# A minibinder for a HEPN domain protein

The target is a HEPN domain-containing protein from bacterial candidate phyla, and the sequence used may be just one domain of it. Its binding site combines a helical surface with a neighboring loop.

Target: MKNQKNSQVNLKKLATEWFLKARDDELSAKDILTNKEGAASTVCFLSQQMAEKYLKGYLVFKEERFPKIHDLDRLVKLCQKIDSNFQKIKNNARYLSDFYVATRYPGDYPQFNFEQAEQAFQKALKIKKIVLNKIK

Starting binder, 73 residues: MMTAEEKIKALSDEQLNYLKSRGLLEIMNASDGEKFYYIYLPDEEGEAWLAGSVEEPAIEAIEEFKENWDKYQ

Structure prediction before any mutation:
């Protein structure tokens, strides 16, 4: 009982560290968007990264195991098993999930523009909002 | 009772090398001096899952690792 309560405090501390790392990605993406200096693809990548860290921080807070992955669709499915409200951001996560690969490897992916970057950032902000509302 | 850090230090050299060489174990300090653990355990298909993160889950993850050690060799 007391050990469980101490674990919950420490899990919240660790989840907060994940959220602080997500904040680093968020601030960098916002700076690029604000100044229009830097690569739109980098904003898309950072948006995927911030969403990943928010989802993993949520799973840490709930003391749930999760694989060492970047696939946001899988991470959201794990969160949905805990709280069905995560269904609301399933499409946001799917949109962002491809940016982990598409922004890092050359291929047939379309050129990235700042309209896509802004959309990616806003979708990541929605994922942040749901996570932070659920970790009181 | 041993802490998570003491249990990690008590692993054999072979067990410790298994975890560290595969990126399955890191110990990080929080700003307040507490420790955060990043202990991953492979599932049956070899995919690493975060199993130990703070003191009590970390103890449980190391115990599980030791109990199942034969399966990783």
């Amino acid at each position: 009982m007391k050990n469980q309560k101490n674990s919950q405090v420490n899990l919240k501390k660790l989840a907060t560290e994940w959220f602080l790392k997500a904040r680093d990605d968020e601030l960098s993406a916002k700076d690029i968007l604000t100044n229009k200096e830097g690569a739109a693809s980098t904003v898309c990548f950072l948006s995927q990264q911030m969403a990943e860290k928010y989802l993993k921080g949520y799973l840490v807070f709930k003391e749930e195991r999760f694989p060492k992955i970047h696939d946001l669709d899988r991470l959201v499915k794990l969160c949905q098993k805990i709280d069905s409200n995560f269904q609301k951001i399933k499409n946001n996560a799917r949109y962002l999930s491809d940016f982990y690969v598409a922004t890092r490897y050359p291929g047939d992916y379309p050129q990235f523009n700042f309209e896509q970057a802004e959309q990616a950032f806003q979708k990541a902000l929605k994922i942040k909002k749901i996570v932070l509302n659920k970790i009181k | 009772m041993m802490t998570a850090e003491e249990k990690i230090k008590a692993l054999s050299d072979e067990q410790l090398n298994y975890l560290k060489s595969r990126g399955l174990l890191e110990i990080m300090n929080a700003s307040d001096g507490e420790k955060f653990y990043y202990i991953y355990l492979p599932d049956e298909e070899g995919e690493a899952w975060l199993a130990g993160s703070v003191e009590e889950p970390a103890i449980e993850a190391i115990e599980e690792f030791k109990e199942n050690w034969d399966k990783y060799q």

The target's helices contribute Lys13, Leu14, Glu17, Trp18, Val60 and Arg74, and the loop includes Arg65, Phe66, Pro67 and Lys68. At the start, the binder's third strand pairs with this loop through backbone hydrogen bonds, while its second strand reaches the helical surface.

Every structure and outcome here is computed, and none is a laboratory measurement. Each candidate changes the binder and is compared with the reference, the best design so far, which is initially the starting sequence.

## The strands and the third helix

What does Glu34Asn/Ala51Leu/Glu56Asn/Pro57Lys do to the complex?

Prediction: Computed binding goes down. Glu56 hydrogen-bonds to the target's Ser7, which Asn56 only grazes. Leu51 and Lys57 keep their predecessors' contacts with target Arg65 and Glu63, and position 34 stays marginal. Elsewhere, binder Glu26 gains a salt bridge to target Lys68, while binder Phe36 and Val54 lose some packing. The lost hydrogen bond may matter, but no change is tested alone.

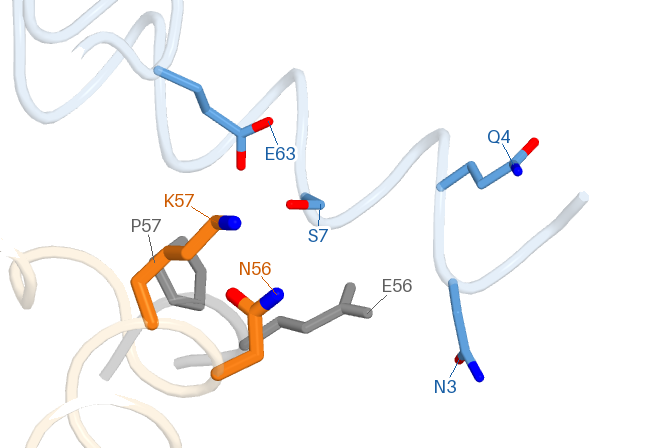
Glu56Asn/Pro57Lys near target Ser7 and Glu63, with old side chains gray, new ones orange and target residues blue. In every panel, a dashed line is a polar contact in that particular model; a bond that most other predictions lack is treated as absent in the text.

How does Asp32Gln/Glu34Asp/Glu47Arg/Glu56Ile fare?

Prediction: It is predicted to destabilize the complex severely, leaving no reliable binding arrangement. In the reference, Asp32 and Glu47 form salt bridges with target Lys13 and Arg74. Neutral glutamine cannot replace the first, and arginine would set like charges together at the second. Isoleucine also cannot hydrogen-bond to target Ser7. These losses plausibly add up.

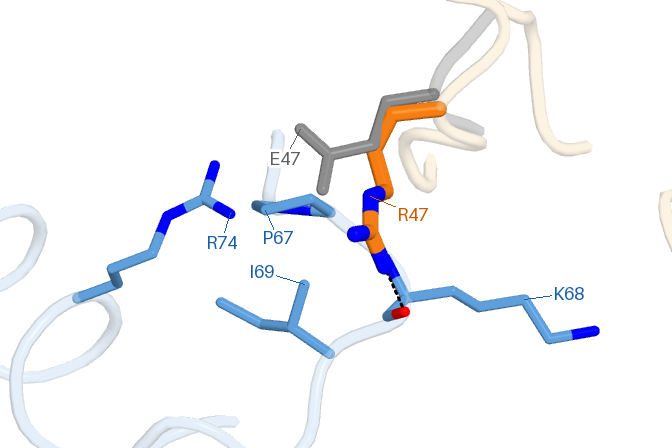
Glu47Arg beside target Pro67, Lys68, Ile69 and Arg74.

What follows from Ala30Ser, in the first strand?

Prediction: Computed binding holds about level, and the reference stays. Neither alanine nor serine makes steady contact with the target, so the added hydroxyl apparently has little to act on.

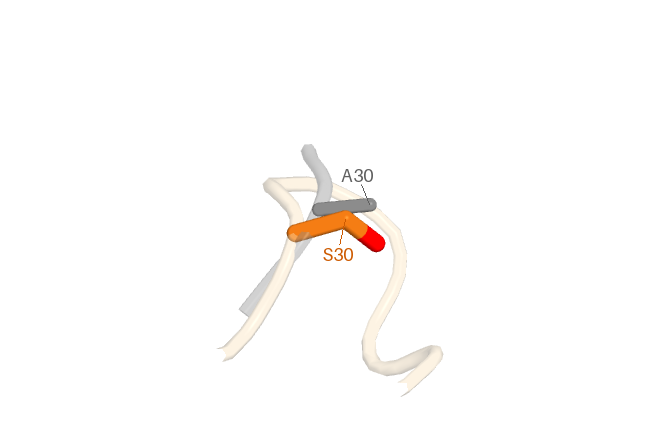
Ala30Ser, with no target residue close enough to draw.

What is the effect of Glu34Gly/Tyr38Arg/Ala48Glu/Ala51Leu?

Prediction: Computed binding drops sharply, and the binder's placement becomes uncertain. Tyr38 packs against target Trp18, so arginine would trade an aromatic partner for a charged one. Ala48 bonds to target Lys68 through its backbone, which glutamate could in principle still do. Glycine at 34 may loosen the second strand, though the causes cannot be separated.

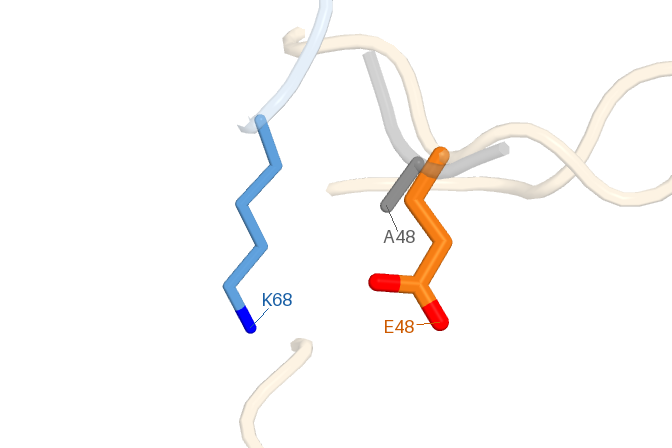
Ala48Glu next to target Lys68.

Where does Leu41Asn/Ala48Val/Ala51Ile/Val54Ile lead?

Prediction: A large destabilization is predicted, with no dependable docked structure. Ala48 and Ala51 lie along the target loop, at Lys68 and Arg65, and Val54 rests on target Asn10, Leu11 and Leu14. Enlarging all three may crowd the interface. Leu41 hardly reaches the target, but a polar replacement might disturb the binder's own packing.

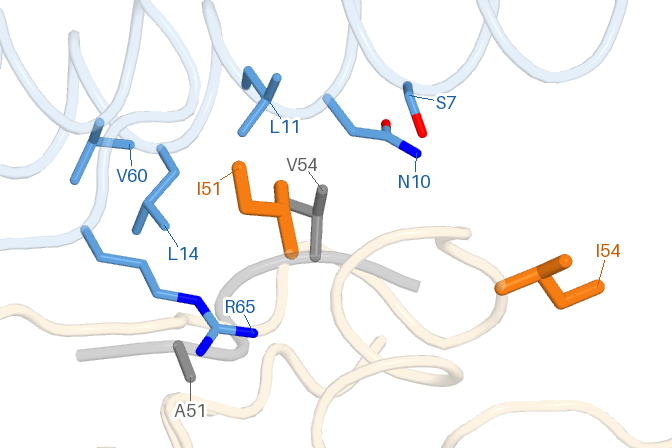
Val54Ile/Ala51Ile, laid onto the reference pose, near target Asn10, Leu11, Leu14 and Arg65.

How does the complex respond to Phe36Ser/Leu50Asp/Ala51Met/Glu64Tyr?

Prediction: Computed binding falls steeply, and no trustworthy pose emerges. Phe36 covers target Lys13, Leu14 and Glu17, while Leu50 both packs against target Phe66 and pairs with its backbone. Small serine and charged aspartate are poor substitutes for such nonpolar surfaces. Tyrosine also removes the charge that binder Glu64 offers target Arg65.

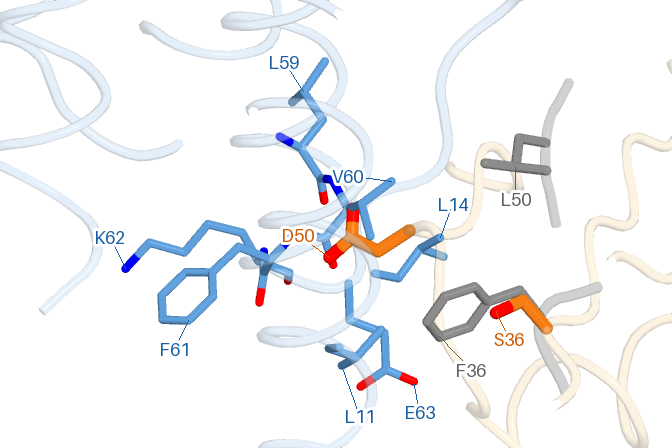
Phe36Ser/Leu50Asp, laid onto the reference pose, with target residues including Leu11, Leu14 and Val60.

What happens with Glu64Asp by itself?

Prediction: This change is predicted to destabilize the complex. Glu64 forms a salt bridge with target Arg65, whereas Asp64 has no steady target contact. The charge is the same, so the shorter reach is the likely problem. Binder Leu50 gains a backbone hydrogen bond to Arg65, but binder Ala51 and Pro57 lose their packing.

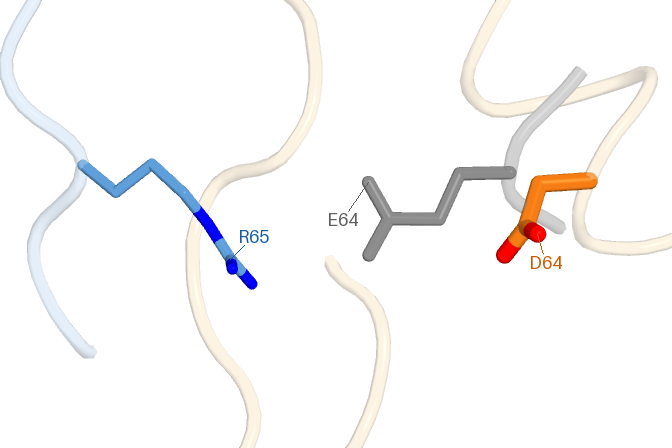
Glu64Asp and target Arg65.

## The sheet face and the loop edge

What does Met1Asp/Tyr38Ile/Tyr40Trp/Ser53Leu bring?

Prediction: Computed binding goes up greatly, and this candidate becomes the reference, with all four changes carried forward. Ser53 only brushes target Leu11 and Leu14, but Leu53 packs against target Leu14, Trp18 and Val60. Trp40 keeps tyrosine's contact with target Lys68 and extends to Phe66. Ile38 still meets target Trp18, and position 1 stays clear of the interface.

Binder Glu26 also gains a salt bridge to target Lys68, while binder Phe36, Ala51 and Val54 give up some packing. Fuller coverage of the nonpolar surface is a reasonable explanation, although no single change can take the credit.

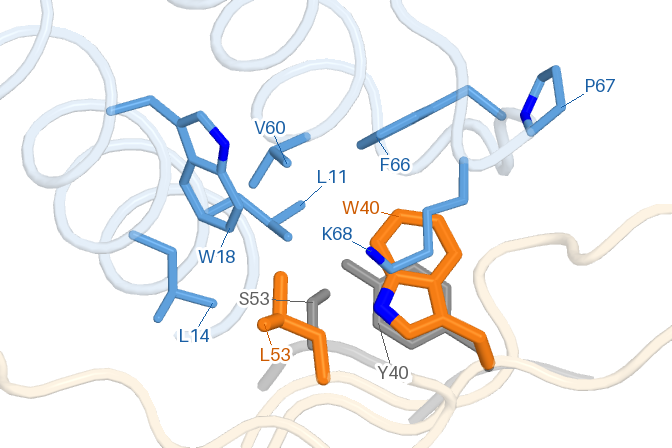
Ser53Leu/Tyr40Trp with target Leu14, Trp18, Val60, Phe66 and Lys68.

How does Ala51Ser compare with this reference?

Prediction: Computed binding goes down. Ala51 now makes only glancing contact with target Arg65, whereas Ser51 hydrogen-bonds to it, and binder Met28 gains packing on target Glu17. These contacts do not explain the decline. An exposed hydrogen bond competes with water, so adding one need not help.

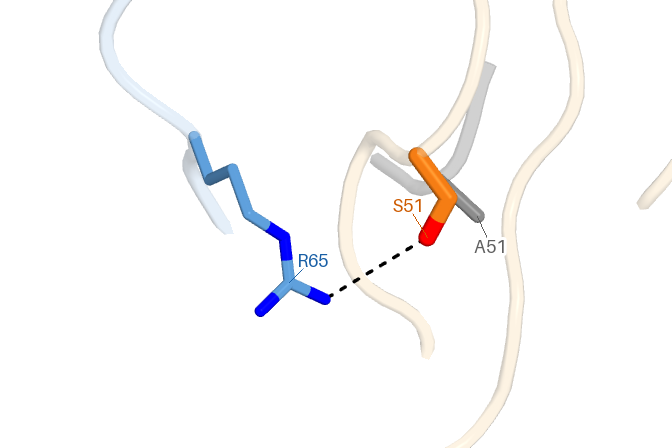
Ala51Ser beside target Arg65.

What comes of Ser31Tyr/Ile38Lys/Glu47Gln/Leu50Ala?

Prediction: The set is predicted to destabilize the complex heavily, and the docking is unresolved. Ser31 hydrogen-bonds to target Glu17 through both backbone and side chain, an arrangement that bulky tyrosine may upset. Lysine would bring charge to target Trp18, glutamine cannot form a salt bridge with target Arg74, and alanine offers target Phe66 less surface. Any of these could contribute.

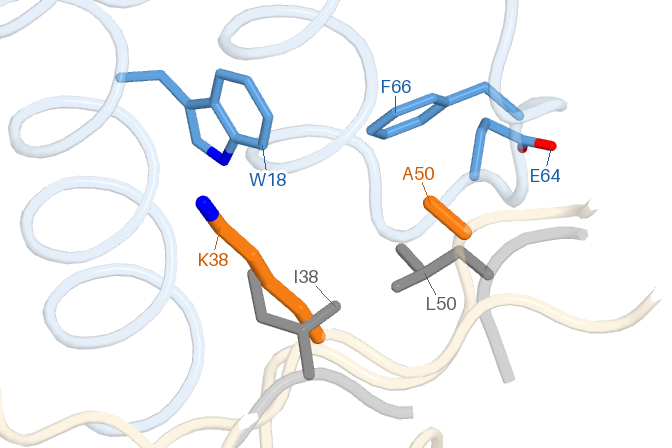
Leu50Ala/Ile38Lys near target Trp18, Glu64 and Phe66.

What is expected from Met28Gln/Asp32Arg/Phe36Tyr/Ala48Ser?

Prediction: Computed binding decreases by a wide margin. Met28 packs on target Trp18, but Gln28 merely skims target Lys21. Arg32 loses the salt bridge to target Lys13, and Tyr36 gives up packing on target Leu14 for a faint touch on Glu17. Binder Ile38 and Leu53 lose Trp18 too. Ser48 keeps the backbone bond to target Lys68, suggesting that the damage lies mainly on the helical side.

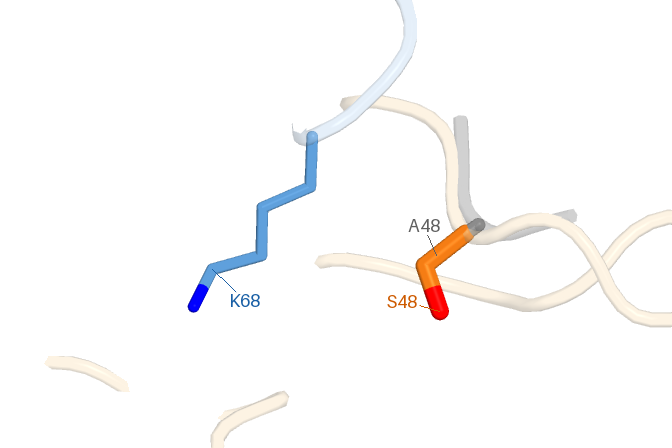
Ala48Ser alongside target Lys68.

## The rim and the loops

How does Ala30Ile/Asp32Gln/Glu47Lys/Ala48Arg affect the interface?

Prediction: Strong destabilization is predicted, without a credible bound arrangement. The salt bridges from Asp32 to target Lys13 and from Glu47 to target Arg74 both lose their acids. Lys47 and Arg48 would add positive charge near target Arg74 and Lys68, probably causing repulsion. Ala30 packs on target Glu17 in this reference, so isoleucine may also be cramped.

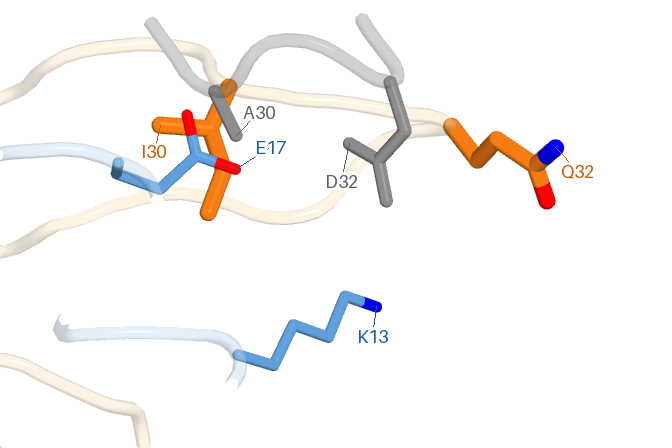
Ala30Ile/Asp32Gln, laid onto the reference pose, near target Lys13 and Glu17.

What does Glu55Ser do in the third helix?

Prediction: Computed binding goes down. Neither residue touches the target consistently, so the contacts offer no explanation. An effect on the binder's helix or overall charge is possible.

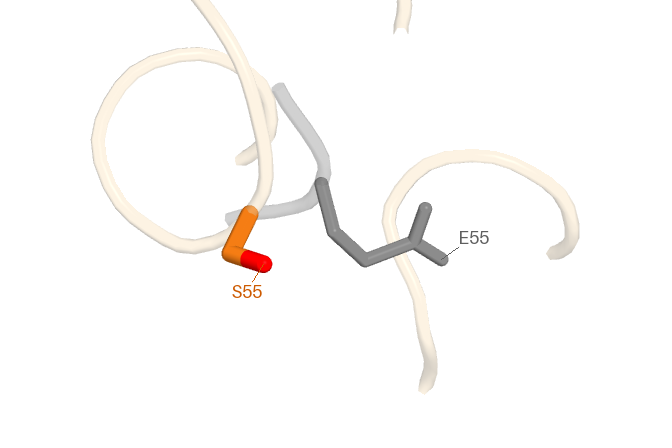
Glu55Ser, with no target residue near enough to be shown.

And what of Val54Asn, in the adjoining loop?

Prediction: It is predicted to stabilize the complex, and Asn54 is carried into the new reference. Both valine and asparagine pack against target Leu14, so the contacts leave the gain unexplained. Asparagine may better suit the loop's shape or its exposure to water.

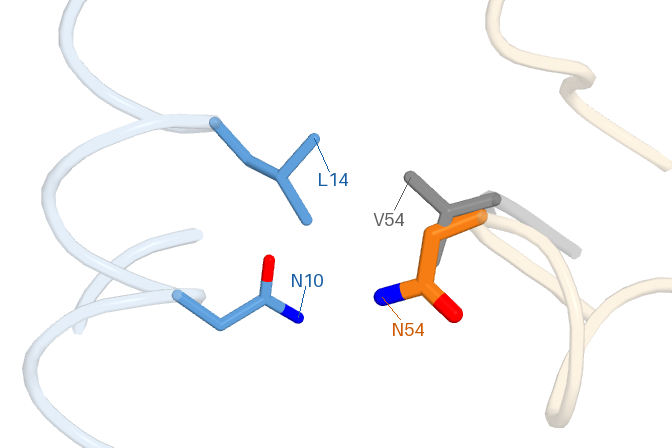
Val54Asn near target Asn10 and Leu14.

How does Glu26Asp/Asp32Lys/Ile38Thr/Glu56Ile turn out?

Prediction: Computed binding is much lower. Asp26 preserves the salt bridge to target Lys68, and position 56 loses only a marginal touch on target Lys2. Lys32 drops the bridge to target Lys13, although binder Glu34 takes up that partner. Thr38 loses contact with target Trp18, as do binder Phe36 and Leu53. Uncovering this ring is a likely contributor.

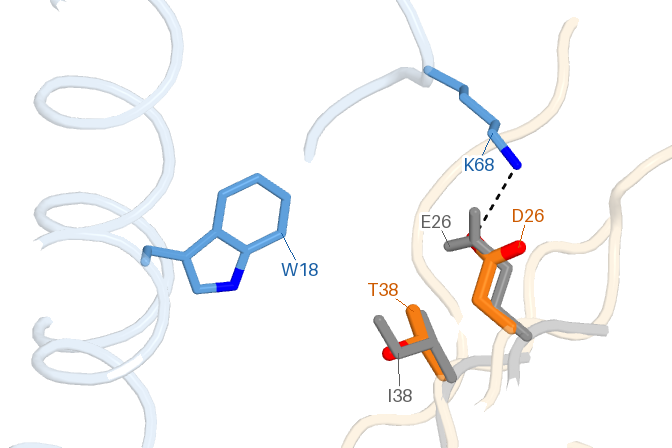
Glu26Asp/Ile38Thr with target Trp18 and Lys68.

## Along the target loop

What results from Gly23Met/Glu47Ser/Trp49Lys/Leu50Met?

Prediction: The complex is predicted to be far less stable, and the binder finds no well-defined position. Trp49 spans target Arg65, Phe66 and Pro67, and lysine would replace its broad ring with a positive charge beside a basic loop. Serine cannot maintain the salt bridge to target Arg74. Methionines might also disturb the backbone bonds from Gly23 to target Lys68 and from Leu50 to target Arg65 and Phe66.

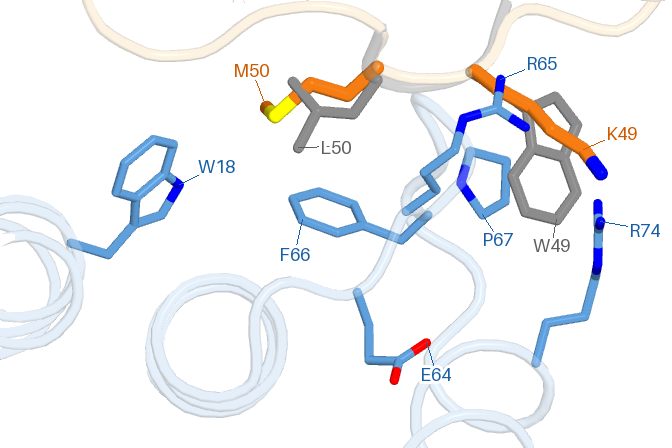
Leu50Met/Trp49Lys, laid onto the reference pose, with target Trp18, Arg65, Phe66 and Pro67.

What happens under Gly23Gln/Phe36Thr/Trp40Tyr/Ala48Trp?

Prediction: Computed binding goes far down, with no convincing placement. Phe36 lies across target Leu14, Glu17 and Trp18, more than threonine is likely to cover. Tyr40 restores the starting residue, which lacked tryptophan's contact with target Phe66. Gly23 and Ala48 both bond to target Lys68 through their backbones, and larger side chains may hinder that close approach.

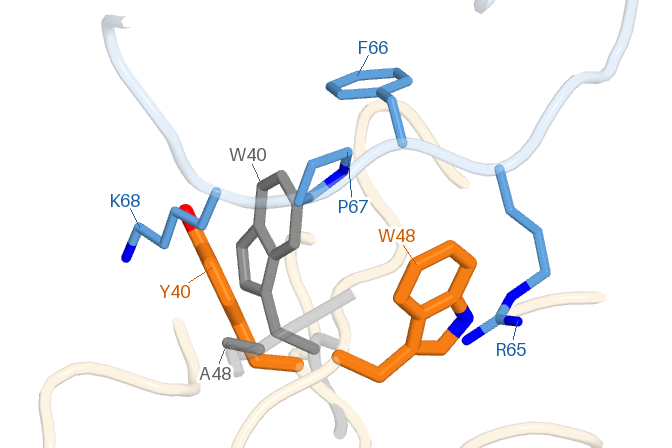
Trp40Tyr/Ala48Trp, laid onto the reference pose, beside target Arg65, Phe66, Pro67 and Lys68.

## What the target asks of a binder

The best design carries Met1Asp/Tyr38Ile/Tyr40Trp/Ser53Leu/Val54Asn. Its computed binding is far above that of the start, and its interface is modelled with confidence.

Final binder: DMTAEEKIKALSDEQLNYLKSRGLLEIMNASDGEKFYIIWLPDEEGEAWLAGLNEEPAIEAIEEFKENWDKYQ

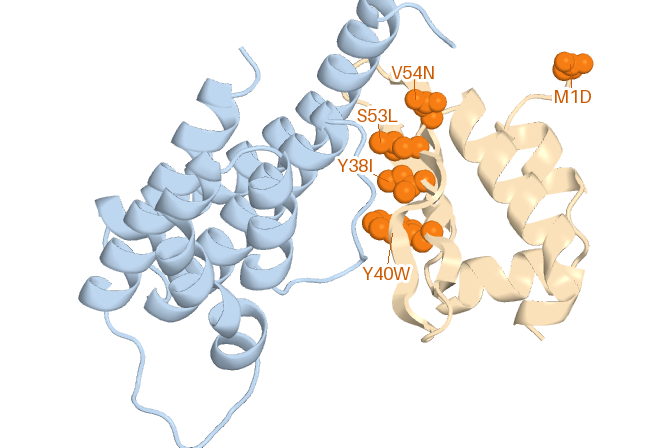
The final complex, with the target pale blue, the binder pale orange and side chains that differ from the start as orange spheres.

The predictions favor nonpolar coverage of the target's Leu14, Trp18 and Val60, shared among binder Phe36, Ile38 and Leu53. Along the target loop, they favor backbone pairing through binder Ala48 and Leu50, with the large hydrophobic side chains of Trp40, Trp49 and Leu50 against target Phe66 and its neighbors. Small residues at binder positions 23 and 48 appear the safer choice.

Around this center, the favored design places acids at binder positions 26, 32 and 47, facing target Lys68, Lys13 and Arg74, while binder Ser31 hydrogen-bonds to target Glu17. Single changes support asparagine over valine at binder position 54, alanine over serine at 51, glutamate over serine at 55 and, in the starting design, glutamate over aspartate at 64.

The predictions argue against positive charge opposite the target's basic residues, small or polar replacements over its Trp18 and Phe66, and added bulk at binder position 48. These cautions come from changes made in groups, so they are less certain for any one position.